# Side chains at the interface of a minibinder and YpeA

The starting design was a 76-residue minibinder modelled against the bacterial acetyltransferase YpeA. All structures here were computed, and every outcome reflects how a structure prediction model rated the interface, with nothing measured.

Target sequence: MKEWLPSANWDPVLTVRRAVPADARAIARTYVDCWRRAYAGILPASYLAGLSYEAFERHWKRTLSTGGWAFVSEVEGRIVGVASGGRSRRPRLGRGEIYVLYVDENWQGRGIGRCLFDACHYELAVRRCSGLVVWVLAANPARGFYERLGGVLADENTLEIAGVPLREVAYVWPD

Starting binder sequence: MKAVVKVRSDSMDILEEFLERLEKEVPGNIEYSGPDLRPIFIVDYEDEEELEEAKKFAKKLKKELGKRKPISVEIN

Folding the sequences together gives this model.
């Protein structure tokens, strides 16, 4: 299988590469900042303010040091997006899953998300995970991104964060 | 032999403490998988006795950390 490459429509200063443990702090910053934006007005402001960059940095460093993988997107040496995946939590829906896909708000709408998605999808295929699952918050308007990529709505679940019930849906890509 | 451990908490600090302490106690390899607040990891064990010891430790750790913030742990 050929190595995945970014599309020709990318700004030449934008790159997508495999993350290394040294990226953990920048990934944590991107992740927490995107989370605070995505859940603003949905989760308590005090909960979002209390999210720990340091705890998320430790988690990402552990993940990347112990066999987990991620891809990051960079602009002029600054990480502006992150995606990660692995074995599916629900193998009935597909054997691979993308767990995390976030792009900094100021860099959205430029094809970065598609490139991160494609990198993860290729990585899962290399790891012989047939079928792909993505879980996304039902109320998240960015779920249209997954529909445009050919994802088929296949399941839903309810979770609770900080006392707030949230609905999430699963998109699947068979094969 | 592999077991799947599902952990959930609203606090990444609690999750990281659980994972760090479990990793120190459980022999063999741990692979991390799943979303940050709902990590799933796979533990290799040699026999049923090793698995039962891991379950016992995970229950103790869940009870201890749960006093600080809610945490759920499931091992299959």

The binder's first helix lay along a target helix, with Met12 against the target's Ala55, Phe56 and His59, and with Asp13, Glu16 and Glu23 forming salt bridges to the target's Arg58 or Arg62. Just ahead of that helix, binder Asp10 met target Tyr47, Ile161 and Ala162. The loop after the binder's second strand supplied another patch, in which Pro35, Asp36 and Leu37 rested on the target's Arg89, Tyr31 and Trp35, respectively.

## The first helix and the loop after the second strand

The first mutant carried Glu20→Asp in the binder's first helix, and the modelled interface deteriorated. Glu20 had only grazed target Arg62. Aspartate kept the charge on a chain one carbon shorter, but the mutant could not be placed reliably, so the cause remained unclear. Glu20 stayed.

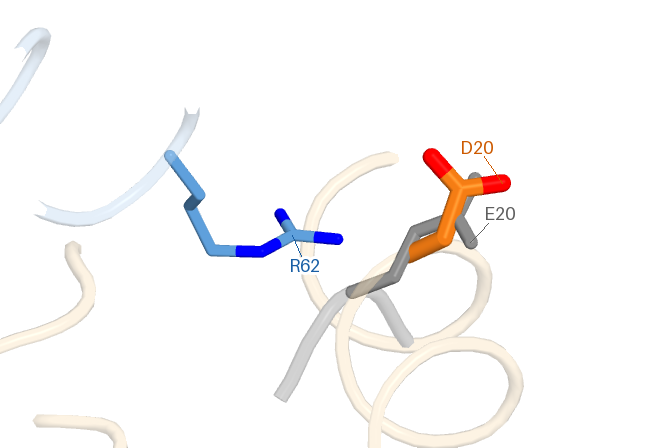
Glu20→Asp beside target Arg62, with the old side chain in gray, the new one in orange and the target in blue. In every panel, a dashed line is a polar contact in that particular model; the text follows the consensus of the predictions, so the two can differ.

With Asp36→Tyr in the binder's loop, the modelled interface also deteriorated. Aspartate had rested against target Tyr31, while the mutant had no dependable pose. A large aromatic ring may have been too bulky for the site, and the substitution was dropped.

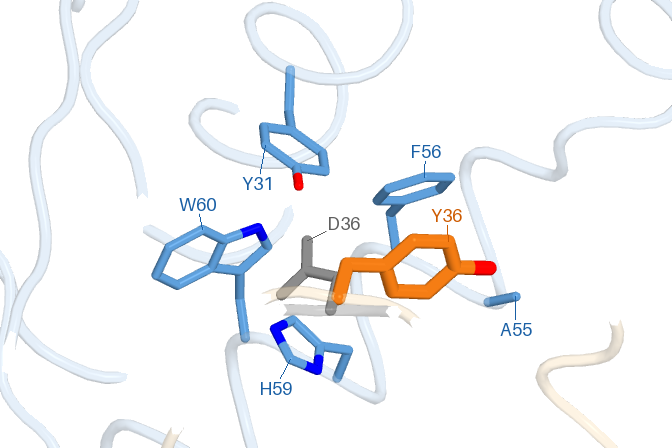
Asp36→Tyr among target Tyr31, Phe56, His59 and Trp60.

Glu23→Ser, farther along the first helix, made the modelled interface deteriorate sharply. Glutamate had formed a salt bridge with target Arg62. Serine is both uncharged and short, and either property could have mattered, since the mutant's placement was too uncertain to interpret. The starting design remained the best so far.

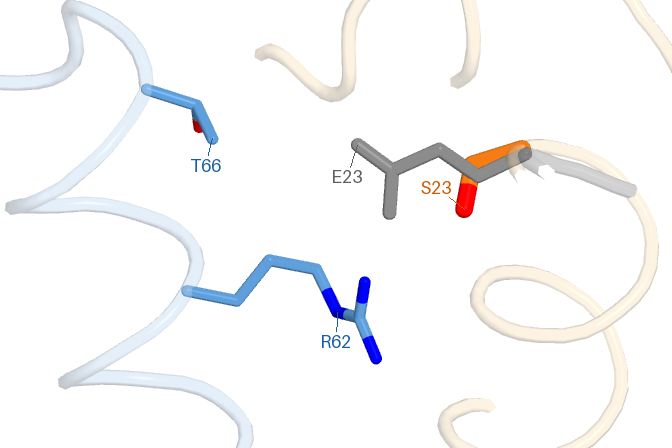
Glu23→Ser, overlaid on the earlier design's pose, with target Arg62 and Thr66.

Leu19→Ala, in the same helix, improved the modelled interface. Leucine had made only marginal contact with target Arg62, whereas alanine packed against it. Elsewhere, the backbone of binder Tyr32 gained a hydrogen bond to target Thr66, and binder Pro35 reached target Tyr99. These gains suggested that the binder had settled a little differently on the surface. Ala19 was carried forward.

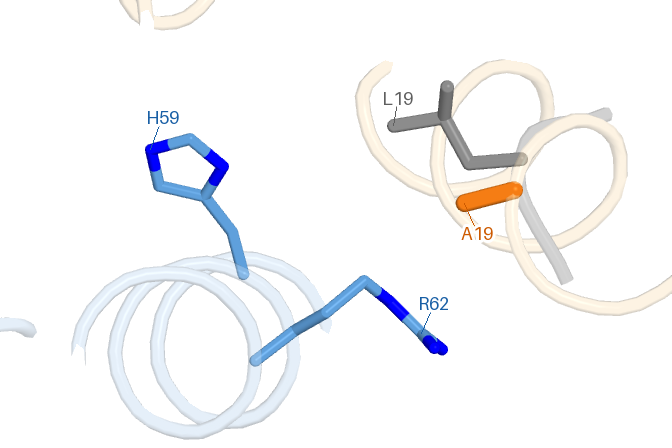
Leu19→Ala near target His59 and Arg62.

When the loop received Pro35→Gln, the modelled interface deteriorated. Proline had touched both Arg89 and Tyr99 of the target, and glutamine kept only Tyr99. Binder Ser33 gained a hydrogen bond to that tyrosine, but binder Asp36 lost contact with target Phe56. Proline restricts backbone rotation and may have held the loop in a useful shape. It was retained.

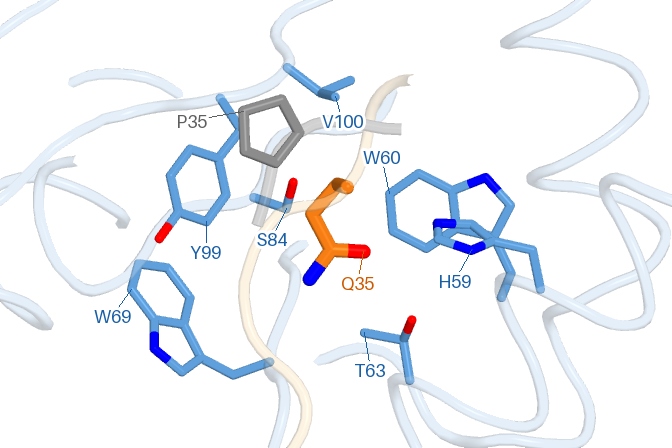
Pro35→Gln with target His59, Trp60, Tyr99 and Val100 among its surroundings.

Back in the first helix, Glu16→Asn improved the modelled interface. Glutamate had packed against target Arg58 and His59, hydrogen-bonded to the His59 backbone and formed a salt bridge with Arg62. Asparagine stayed against Arg58 and made hydrogen bonds to Arg62 and the backbone of target Ala55. Meanwhile, binder Glu20 replaced Asp13 as the salt-bridge partner of Arg58. An amide can donate hydrogen bonds as well as accept them, which may have suited a site offering both a backbone carbonyl and an arginine. This mutant became the best design so far.

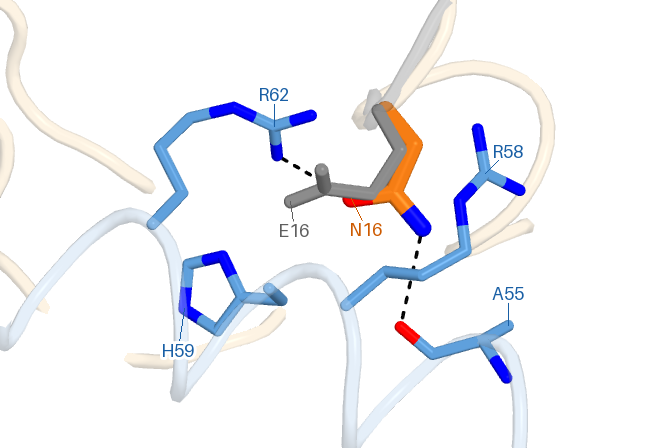
Glu16→Asn facing target Ala55, Arg58, His59 and Arg62.

Ala19→Trp left the modelled interface about the same. Where alanine had touched only target Arg62, the indole also covered His59 and Thr63. Neighbouring contacts shifted: binder Asn16 moved its hydrogen bond from Arg62 to His59, and binder Glu31 and Tyr32 lost contact with target Gly67 and Arg62, respectively. Gains and losses may have cancelled. Since tryptophan was tolerated, small size alone could not explain alanine's advantage over leucine. Ala19 was kept.

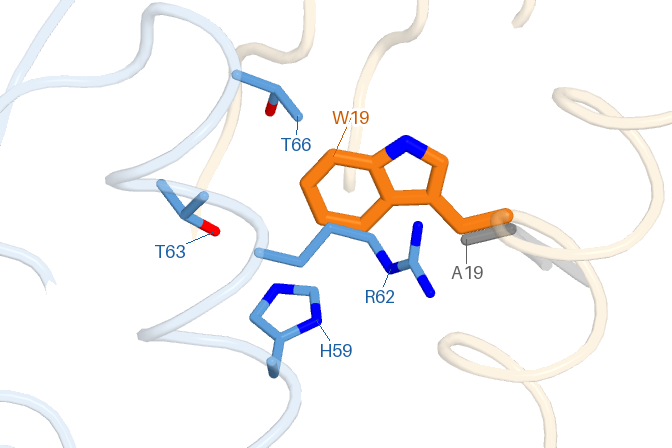
Ala19→Trp alongside target His59, Arg62, Thr63 and Thr66.

After Met12→Asp, near the start of the helix, the modelled interface deteriorated severely. Methionine had lain across target Ala55, Phe56 and His59, and no trustworthy arrangement emerged for the mutant. A flexible, nonpolar chain suits such a largely hydrophobic patch, whereas a short carboxylate would probably have shed water there with little compensation. Met12 stayed.

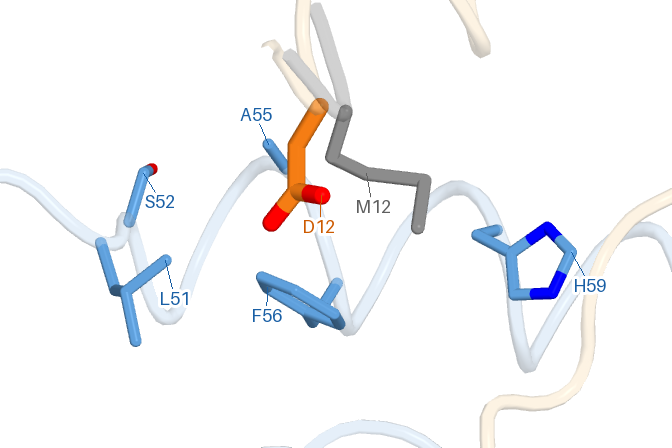
Met12→Asp, superimposed on the earlier design's pose, near target Ala55, Phe56 and His59.

## The strand, helix and loop around the target's Ala55–Thr63 stretch

In the binder's second strand, Tyr32→Val improved the modelled interface. Tyrosine had packed against target Arg62, Thr63 and Thr66. Valine kept the Arg62 contact, and its backbone hydrogen-bonded to Thr66. Binder Glu31 also came against Thr66, while target Arg58 lost its contacts with binder Asn16 and Glu20 and paired again with Asp13. Valine's branched side chain favors strand geometry, which may have helped position the backbone. Val32 joined Asn16 and Ala19 in the best design so far.

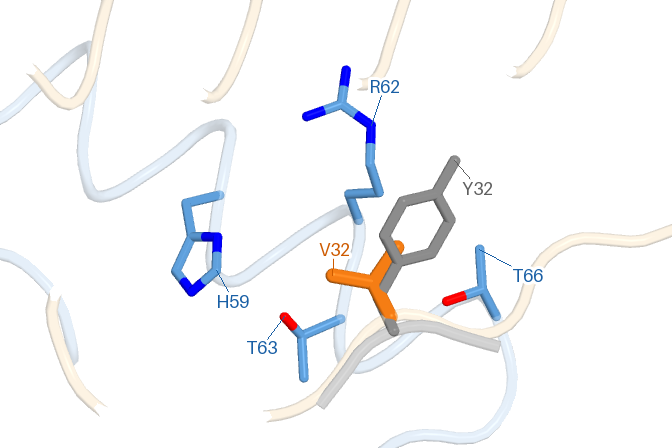
Tyr32→Val next to target His59, Arg62, Thr63 and Thr66.

The next mutant carried Asn16→Asp in the helix, and its modelled interface deteriorated. Asparagine's hydrogen bonds to target Arg62 and the Ala55 backbone gave way to salt bridges with Arg58 and Arg62, and binder Glu20 lost its own bridge to Arg62. Both acidic residues had now fared worse than asparagine here, plausibly because a carboxylate cannot donate a hydrogen bond to the Ala55 carbonyl. Asn16 was retained.

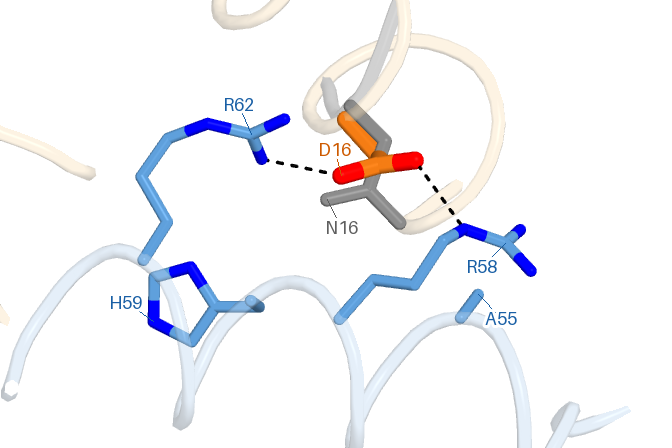
Asn16→Asp opposite target Ala55, Arg58, His59 and Arg62.

With Asp36→Pro in the loop, the modelled interface improved. By this stage aspartate had been hydrogen-bonded to target Tyr31 and packed against Tyr31 and Trp35. Proline gave up the hydrogen bond and nestled among target Tyr31, Phe56, His59, Trp60 and Val100. This largely aromatic pocket appeared to prefer a compact, nonpolar ring to either a charge or the bulk of tyrosine, and a second consecutive proline may also have stiffened the loop. Pro36 was carried forward.

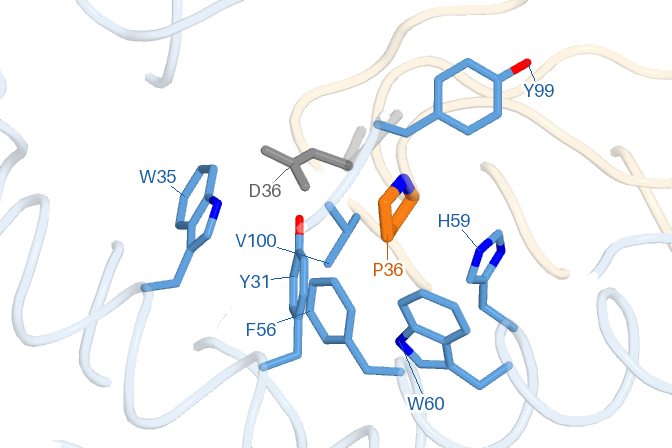
Asp36→Pro with target Tyr31, Trp35, Phe56, His59, Trp60, Tyr99 and Val100.

## Along the target's arginines and Thr66 loop

Glu23→Phe in the helix made no appreciable difference to the modelled interface. The salt bridge to target Arg62 was replaced by packing against Arg62 and Thr66. Set beside the serine result, obtained in an earlier background, this suggested that reaching the arginine mattered more than carrying a negative charge. Glu23 stayed in place.

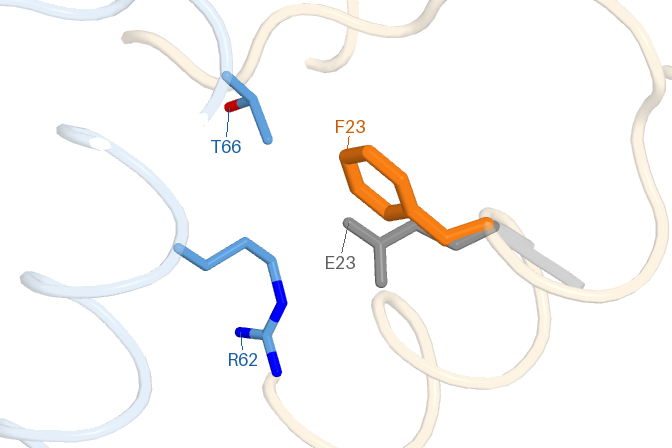
Glu23→Phe beside target Arg62 and Thr66.

Following Ile30→Lys in the second strand, the modelled interface held roughly steady. Both side chains only brushed target Thr66, as expected of a peripheral position. Binder Glu23 lost its salt bridge to target Arg62 without evident cost, another sign that this pairing was dispensable. The lysine was not adopted.

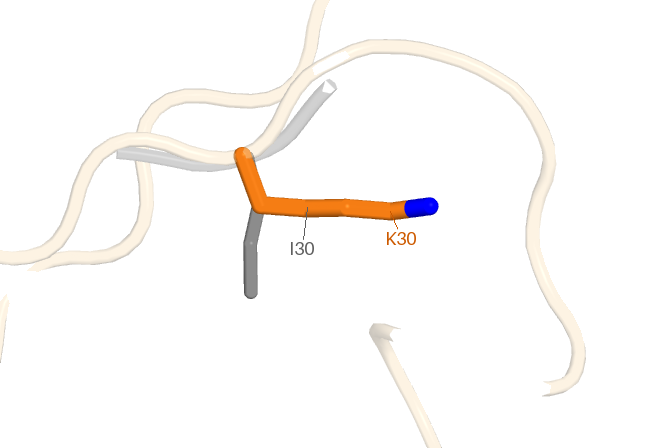
Ile30→Lys, with no target residue near enough to be drawn.

At the adjacent position, Glu31→Asp left the modelled interface essentially unchanged. Glutamate had lain against target Thr66 and Gly67. The shorter aspartate lost Thr66 but added a hydrogen bond to the Gly67 backbone, apparently an even trade. Glu31 was kept.

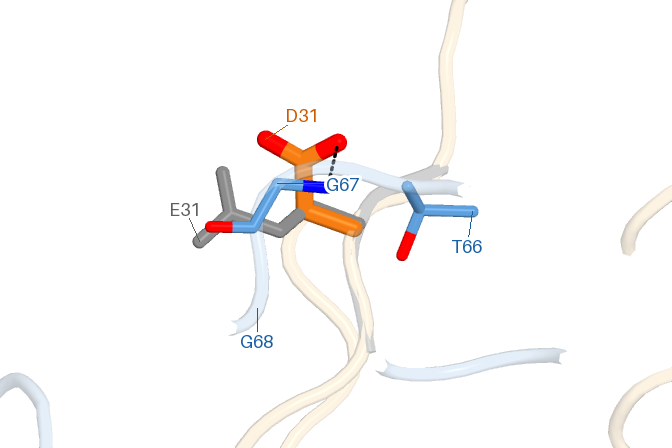
Glu31→Asp by target Thr66, Gly67 and Gly68.

With Asp13→Glu in the first helix, the modelled interface stayed much as it was. Aspartate had formed a salt bridge with target Arg58, whereas glutamate leaned on target Ala55. Arg58 instead paired with binder Glu20 and touched binder Asn16, so neighbours may have compensated. Asp13 remained.

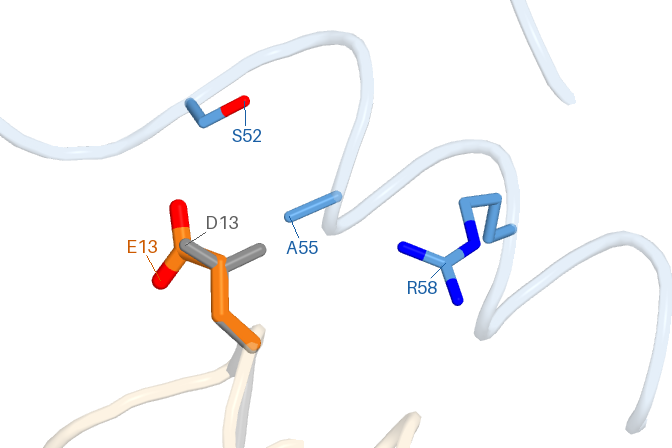
Asp13→Glu near target Ser52, Ala55 and Arg58.

## The interface as a whole

The best design overall combined Glu16→Asn, Leu19→Ala, Tyr32→Val and Asp36→Pro. Its modelled interface was greatly improved over the start and was predicted with confidence.

Final binder sequence: MKAVVKVRSDSMDILNEFAERLEKEVPGNIEVSGPPLRPIFIVDYEDEEELEEAKKFAKKLKKELGKRKPISVEIN

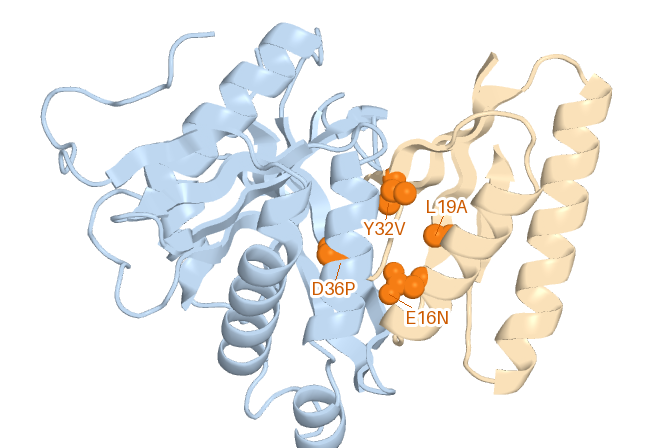
The final complex, with the target in pale blue, the binder in pale orange and the side chains that differ from the start as orange spheres.

The predictions favored nonpolar anchors on both binder patches: methionine at position 12 against target Ala55, Phe56 and His59, and proline at 36 in the aromatic pocket, flanked by Pro35 and the untested Leu37. Around target Arg62, they favored a neutral amide at binder position 16, alanine or tryptophan at 19, glutamate over aspartate at 20, and a side chain at 23 long enough to reach the arginine. Valine suited position 32, where the strand's backbone met target Thr66. Binder positions 13, 30 and 31 each tolerated the one alternative tried.

The choices to avoid, by the same predictions, were aspartate at 12, a short serine at 23, glutamine in place of Pro35, and aspartate or tyrosine at 36. Acidic residues at 16 were also disfavored despite the nearby arginines, so an available salt bridge was not sufficient reason to choose a charged side chain.